# A minibinder for a Nitrososphaera LIM domain protein

Start with a tryptophan. It sits in a loop of our target, a LIM zinc-binding domain-containing protein from Nitrososphaera, and forms a hydrophobic patch with a phenylalanine and a methionine from a nearby helix. Across that patch lies a helical minibinder of 75 residues.

Here is the target: MYLYRQVFSHLHIFGKKQVVNCAVCGKELGRHKYKPGEDWGIEGLLCGDCHIEKTREFMLKQEETPDICAMCGKEIMGDGHKPRWQWEMEQGALLCKLCFDKKDSDYNRKTNFCAICNSKLGLFYYHPKPAWHIEGNLCRKCWDSRNSKG

And here is the starting binder: NQRLRRRMRRRLLRFFYKQYGGDNNEFIEAYIQYKKDLYKKTGEPMDEEEDLEDLRDYYGFSEEDLEYFRDIVKQ

Every structure and outcome you will meet is computed, and nothing has been measured. A script chooses the changes, always making them in the best design so far.

## Helix 1 and the charged rim

Trial 1 combines p.Leu4Arg and p.Ala30Lys, and the mutant should bind more avidly than the starting design. In helix 1, Leu4 merely leans on the target's Glu63, while arginine adds a salt bridge. In helix 2, Lys30 reaches the backbone of the target's Lys33, where alanine had no lasting contact. Either could help, and we carry both forward.

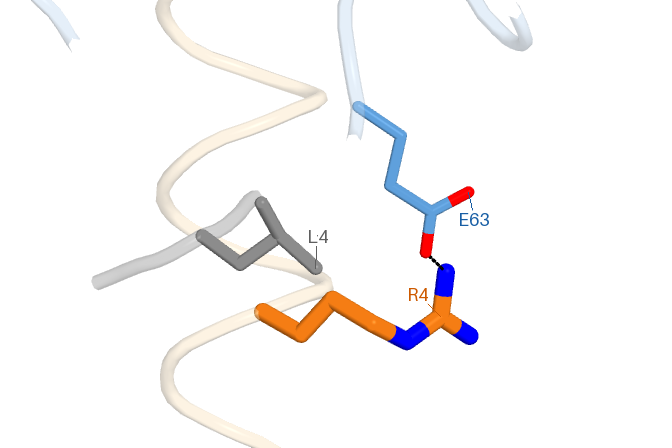
Here is p.Leu4Arg beside Glu63, with the old side chain gray, the new one orange and the target's residues blue. Here and below, any dashes link polar atoms that lie close in one sampled model; only those that persist from model to model count as bonds in the text.

In trial 2 we evaluate p.Arg10Tyr with p.Asp71Lys, and this binder is predicted to bind more strongly than the best design so far. Arg10 only grazes the target's Asp79, whereas tyrosine settles against its Lys82, Gly92 and Leu94. A neutral ring plausibly suits a lysine's neighborhood better than another positive charge. Position 71, in helix 4, makes no steady contact either way, though its contribution is not separated out. Both changes stay.

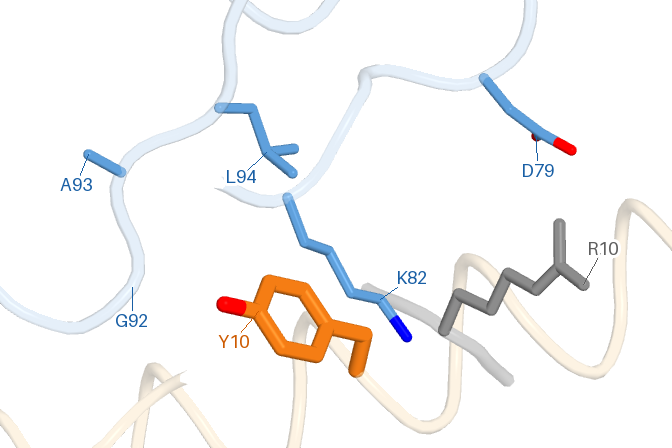
This is p.Arg10Tyr among the target's Asp79, Lys82, Gly92, Ala93 and Leu94.

Trial 3, p.Arg7His with p.Gln33Leu, weakens the predicted association. Binder residue 7 trades a salt bridge with the target's Asp79 for hydrogen bonds to Asp67 and the Asp79 backbone. Residue 33 moves from the target's His32 to its Tyr34. Losing a positive charge near acids may be the cost, and we drop the pair.

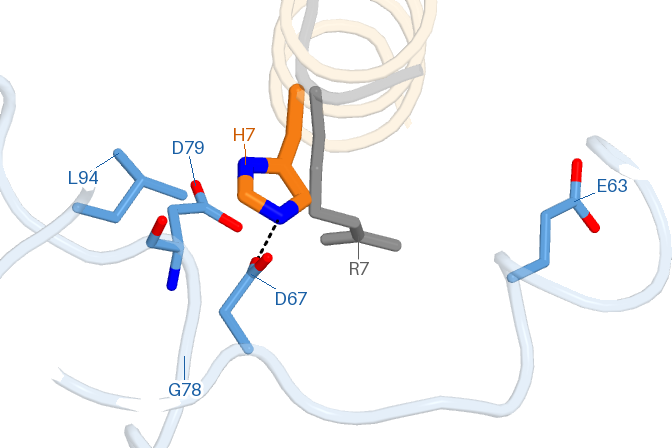
We see p.Arg7His with the target's Glu63, Asp67 and Asp79.

## The hydrophobic patch

Trial 4 brings p.Phe15Tyr and p.Tyr20Arg, and the mutant should bind far less avidly. The binder's Phe15 rests against the target's Gly37, Trp40, Phe58 and Met59. Tyrosine gains hydrogen bonds to Asp39 and Trp40 but gives up Met59. Meanwhile, Tyr20 lies along the target's Lys35 and bonds to its backbone, and arginine holds nothing there. Either loss could matter, and neither change is kept.

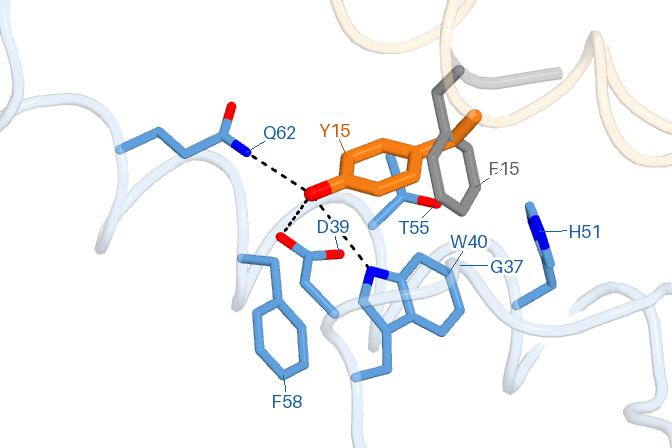
Here p.Phe15Tyr faces the target's Gly37, Asp39, Trp40 and Phe58.

Trial 5 evaluates p.Phe15Thr alone, and predicted binding is much weaker. Where the ring spans the patch, little threonine just brushes the target's Trp40. The binder's Lys18 also loses its salt bridge to the target's Glu38. Presumably too little replaces the lost contacts, so phenylalanine stays.

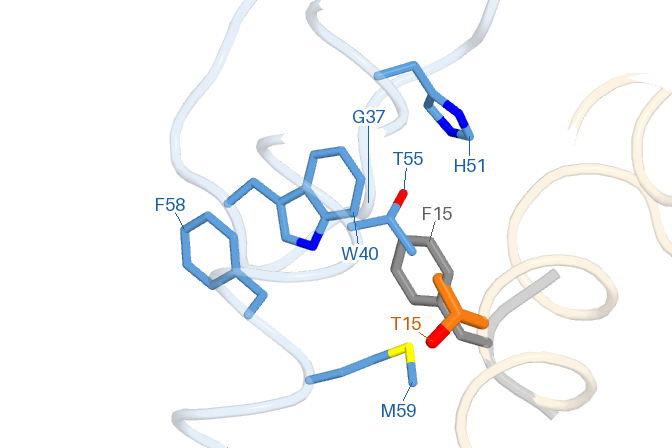
This is p.Phe15Thr opposite the target's Gly37, Trp40, Phe58 and Met59.

## Helix 3 and the loop it faces

Trial 6 makes p.Tyr58Ser, which strengthens the modelled association. The binder's tyrosine lies against the target's Lys82 and Pro83, while serine hydrogen-bonds to the Pro83 backbone. Elsewhere, the binder's Tyr10 gains a bond to the target's Ala93 backbone, Phe15 reaches Thr55, and Arg7 switches from Asp79 to the Glu63 backbone. Perhaps the smaller side chain lets the whole binder seat better. We carry serine forward.

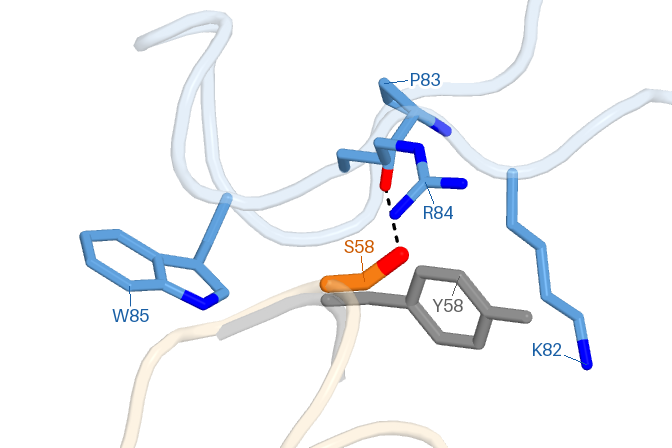
We see p.Tyr58Ser beside the target's Lys82, Pro83, Arg84 and Trp85.

Trial 7 pairs p.Lys30Leu with p.Tyr59Arg, and this mutant should bind far less avidly. Leu30 still touches the target's Tyr34, but its side chain cannot hydrogen-bond to the Lys33 backbone. Arg59 keeps the binder's main-chain bond to the target's Gln91, yet turns toward Trp85, abandoning tyrosine's packing against Gln91 and Gly92. Both losses are plausible causes, and we discard both changes.

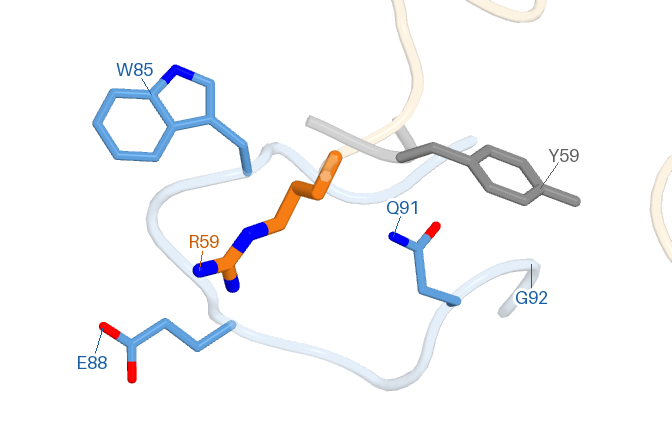
Here is p.Tyr59Arg near the target's Trp85, Gln91 and Gly92.

For trial 8 we evaluate p.Leu38Asn with p.Tyr59Leu, and binding is predicted to be much weaker. The changes remove a leucine that rests against the target's Arg56 and, again, the ring beside Gln91 and Gly92. The variant cannot be placed reliably, so we have no new contacts to interpret. We leave it behind.

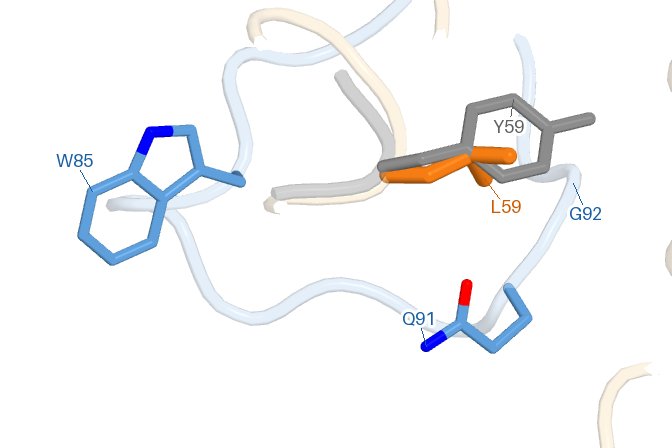
This is p.Tyr59Leu with the target's Trp85, Gln91 and Gly92.

## Along the length of helix 1

Trial 9, p.Arg7Met with p.Tyr20Trp, greatly weakens the predicted association. Arg7's bond to the target's Glu63 backbone disappears, as does Tyr20's hold on Lys35. Neither replacement finds a steady partner, and the binder shifts position. A larger ring does not seem to stand in for tyrosine, although the two effects are entangled. Neither change survives.

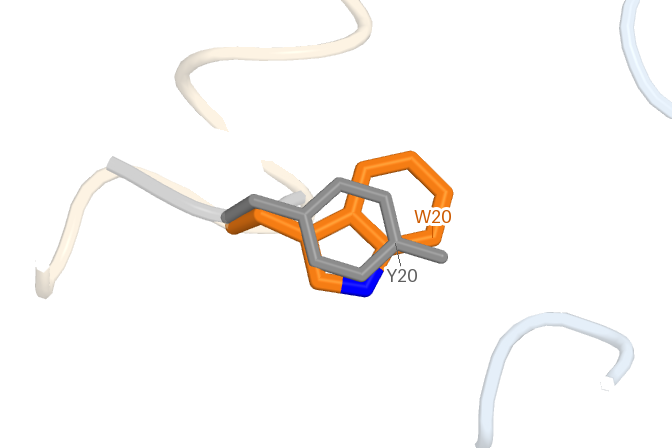
We see p.Tyr20Trp with the old binder laid onto the new pose and no target residue close enough to draw.

Trial 10 tries p.Arg4Leu and p.Ile72Leu, and the mutant should bind about as well as the best design so far. Both arginine and leucine touch the target's Glu63, and position 72 has no steady contact. By now Arg4's salt bridge is already absent, which may explain the indifference. We keep the existing residues.

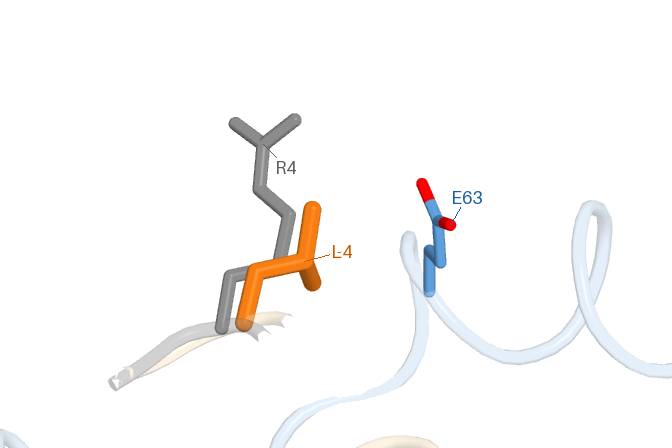
Here is p.Arg4Leu beside the target's Glu63.

Trial 11 evaluates p.Met8Arg with p.Glu26Leu, and predicted binding is about equally strong. Methionine's packing against the target's Met59 and Glu63 gives way to a salt bridge with Glu63, perhaps an even trade. Position 26 holds no steady contact before or after. The pair is not adopted.

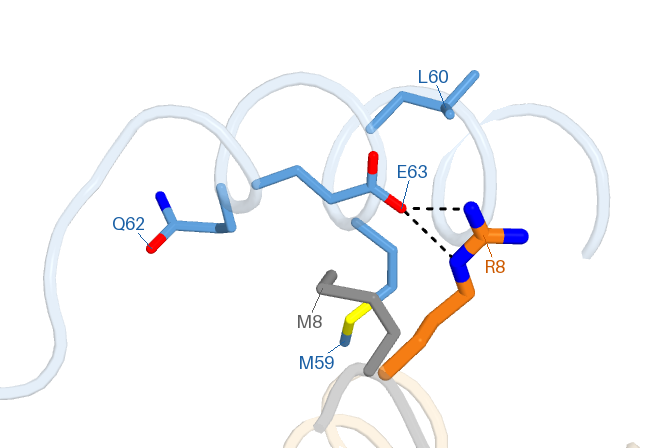
This is p.Met8Arg among the target's Met59, Gln62 and Glu63.

In trial 12, p.Tyr17Trp and p.Gln19Pro sharply weaken the modelled association. Tryptophan keeps tyrosine's contact with the target's Gln91. Proline touches the target's Lys35 but loses the main-chain hydrogen bond that Gln19 makes to it. Lacking an amide hydrogen, proline may also distort helix 1, and the binder's Arg7 and Arg11 do lose bonds to the target's backbone. We set both aside.

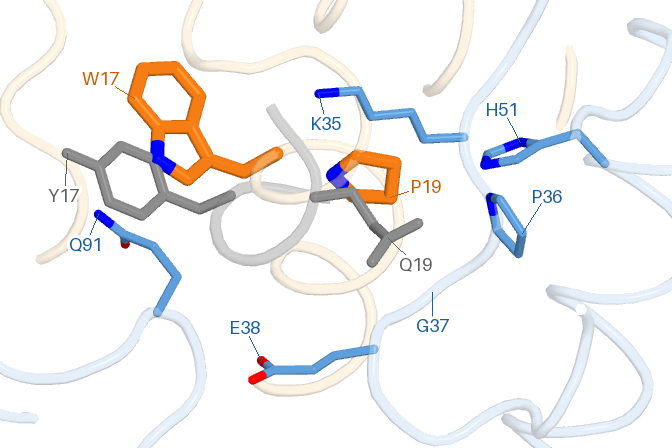
We see p.Gln19Pro and p.Tyr17Trp with the target's Lys35, Pro36, Gly37 and Gln91.

Trial 13 joins p.Tyr17Asn to p.Arg56Tyr, and the mutant should bind less avidly. Asn17 replaces ring packing against the target's Gln91 with a hydrogen bond, and the binder's Tyr59 slips off Gly92. Binder position 56 only skims the target's Trp85 with either side chain. Reduced packing along this loop may be responsible, and we keep neither change.

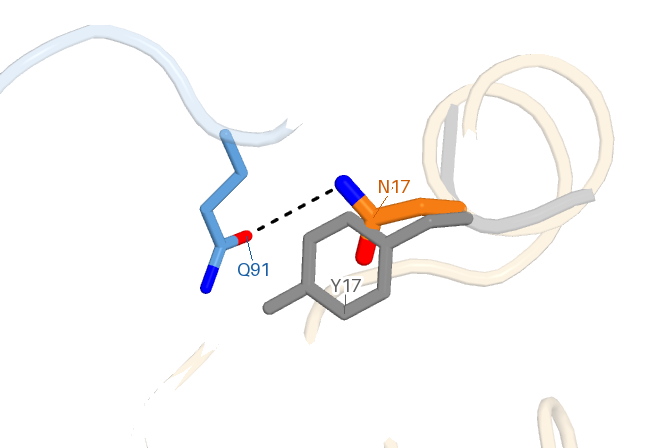
Here is p.Tyr17Asn next to the target's Gln91.

## The central helix and its flanks

Trial 14 evaluates p.Tyr34Glu with p.Asp54Arg, and this binder is predicted to bind far more weakly. The binder's Tyr34 normally covers the target's Ile52 and Thr55, and Asp54 forms a salt bridge with Lys82. The changes would put a charge against isoleucine and a positive group beside lysine. With no trustworthy placement for the variant, that remains inference. Both are dropped.

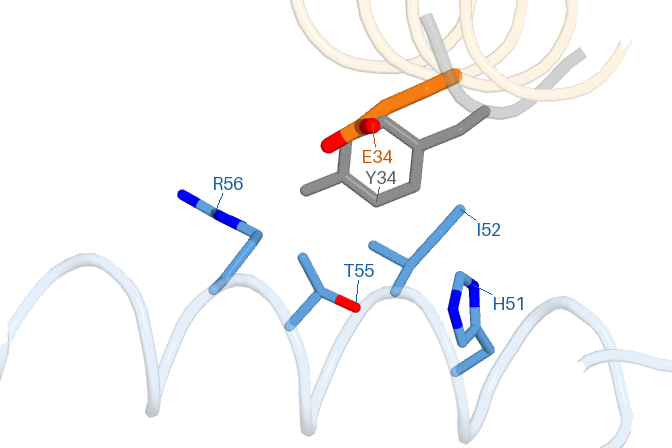
This is p.Tyr34Glu, laid onto the earlier design's pose, near the target's His51, Ile52, Thr55 and Arg56.

Trial 15, p.Arg11Leu with p.Phe15Glu, leaves the predicted association about the same. Leu11 forfeits arginine's salt bridge to the target's Asp67 and its bonds to the Gln62 and Thr65 backbone. Glu15 retains only Phe58 from the patch. The binder's Gln19 picks up the target's Gly37 and His51, and Arg7 bonds to the Gln62 backbone, but the contacts do not really explain such tolerance. Evidently the ring is not indispensable in every setting. The best design so far stands.

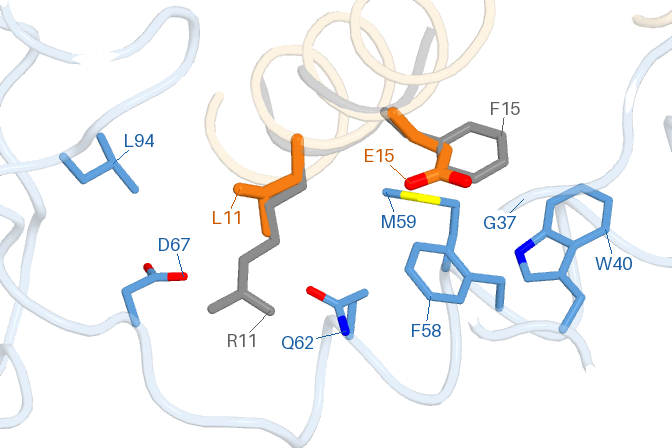
We see p.Phe15Glu and p.Arg11Leu with the target's Trp40, Phe58, Met59, Gln62 and Asp67.

Trial 16 introduces p.Arg7Leu and p.Lys18Tyr, and the mutant should bind less avidly. Leu7 loses the bond to the target's Glu63 backbone and hardly reaches Asp67 or Asp79. Tyr18 exchanges lysine's salt bridge with the target's Glu38 for a bond to the Gln91 backbone. Each change removes a positive charge near acids, a plausible cost, and neither is retained.

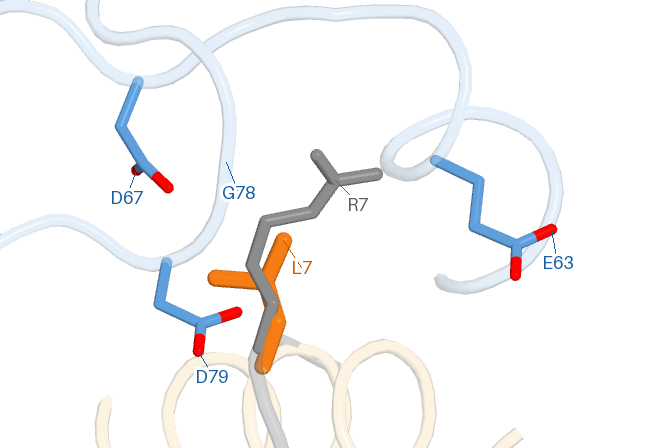
Here is p.Arg7Leu near the target's Glu63, Asp67 and Asp79.

In trial 17 we evaluate p.Arg3Ile with p.Glu26Tyr, and predicted binding is roughly as strong as before. Isoleucine keeps contact with the target's Asp79 without arginine's salt bridge, and position 26 again finds no steady partner. That bridge may be worth little, or a new one between the binder's Glu44 and the target's Arg56 may compensate. We do not take up the pair.

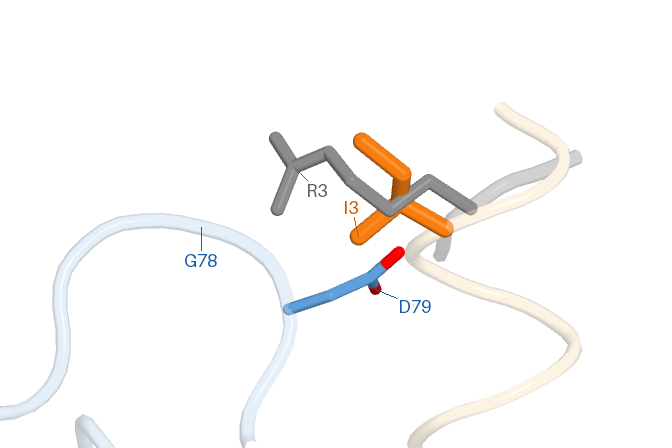
This is p.Arg3Ile beside the target's Gly78 and Asp79.

Trial 18, p.Tyr20Met with p.Lys30Arg, greatly weakens the modelled association. The original residues both hydrogen-bond to the backbone of one target loop, Tyr20 at Lys35 and Lys30 at Lys33. Methionine lacks the hydroxyl, and arginine presents its charge differently. The variant has no dependable pose, so we cannot say which matters, and both are discarded.

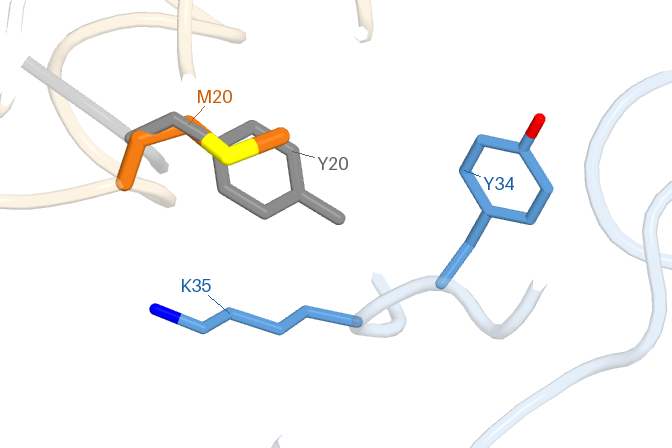
We see p.Tyr20Met, laid onto the earlier design's pose, by the target's Tyr34 and Lys35.

Trial 19 makes p.Arg14Tyr, and the mutant should bind much as the best design so far does. Arginine touches the target's Gly92 and bonds to its backbone. Tyrosine instead bonds to Glu90 and lies along Glu90, Gln91 and Gly92. The binder's Phe15 loses the target's Met59 and Tyr59 loses Gly92, so gains and losses may cancel. Arginine stays.

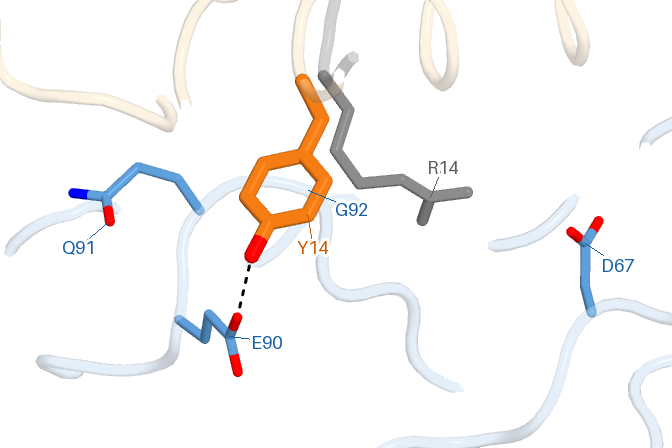
Here is p.Arg14Tyr with the target's Glu90, Gln91 and Gly92.

## The interface as a whole

The overall best comes from trial 6 and carries p.Leu4Arg, p.Arg10Tyr, p.Ala30Lys, p.Tyr58Ser and p.Asp71Lys. It is predicted to bind far better than the start, with a confidently modelled interface.

Here is its sequence: NQRRRRRMRYRLLRFFYKQYGGDNNEFIEKYIQYKKDLYKKTGEPMDEEEDLEDLRDSYGFSEEDLEYFRKIVKQ

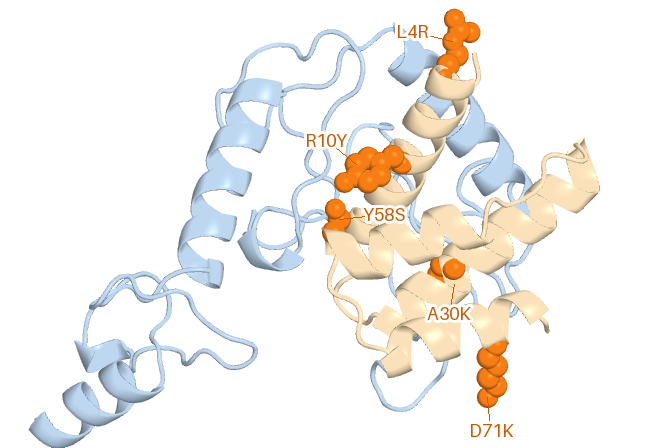
This is the whole final complex, with the target pale blue, the binder pale orange and the side chains that differ from the start as orange spheres.

So what does this target want? The predictions favor a binder that covers the hydrophobic patch and holds the loops around it. The clearest evidence comes from single changes: serine beats tyrosine at binder position 58, by the target's Pro83, and phenylalanine far outdoes threonine at 15, over Trp40, though glutamate passes there alongside Leu11.

More tentatively, from paired changes, the predictions favor tyrosine at binder positions 10, 17 and 59 along the target's Gln91 to Leu94 loop, and Tyr20 and Lys30 reaching the backbone around its Lys33 to Lys35. They favor Tyr34 and Leu38 against the target's helix, and complementary charges: Arg7 near the acidic rim, Lys18 by Glu38 and Asp54 by Lys82. Binder positions 3, 4, 8, 14, 26 and 72 look more forgiving.

They argue against proline at binder position 19, a positive charge at 54 and replacing the tyrosines at 20 and 59. And be wary of giving up ring packing for a hydrogen bond, which is favored at position 58 but apparently not at 17.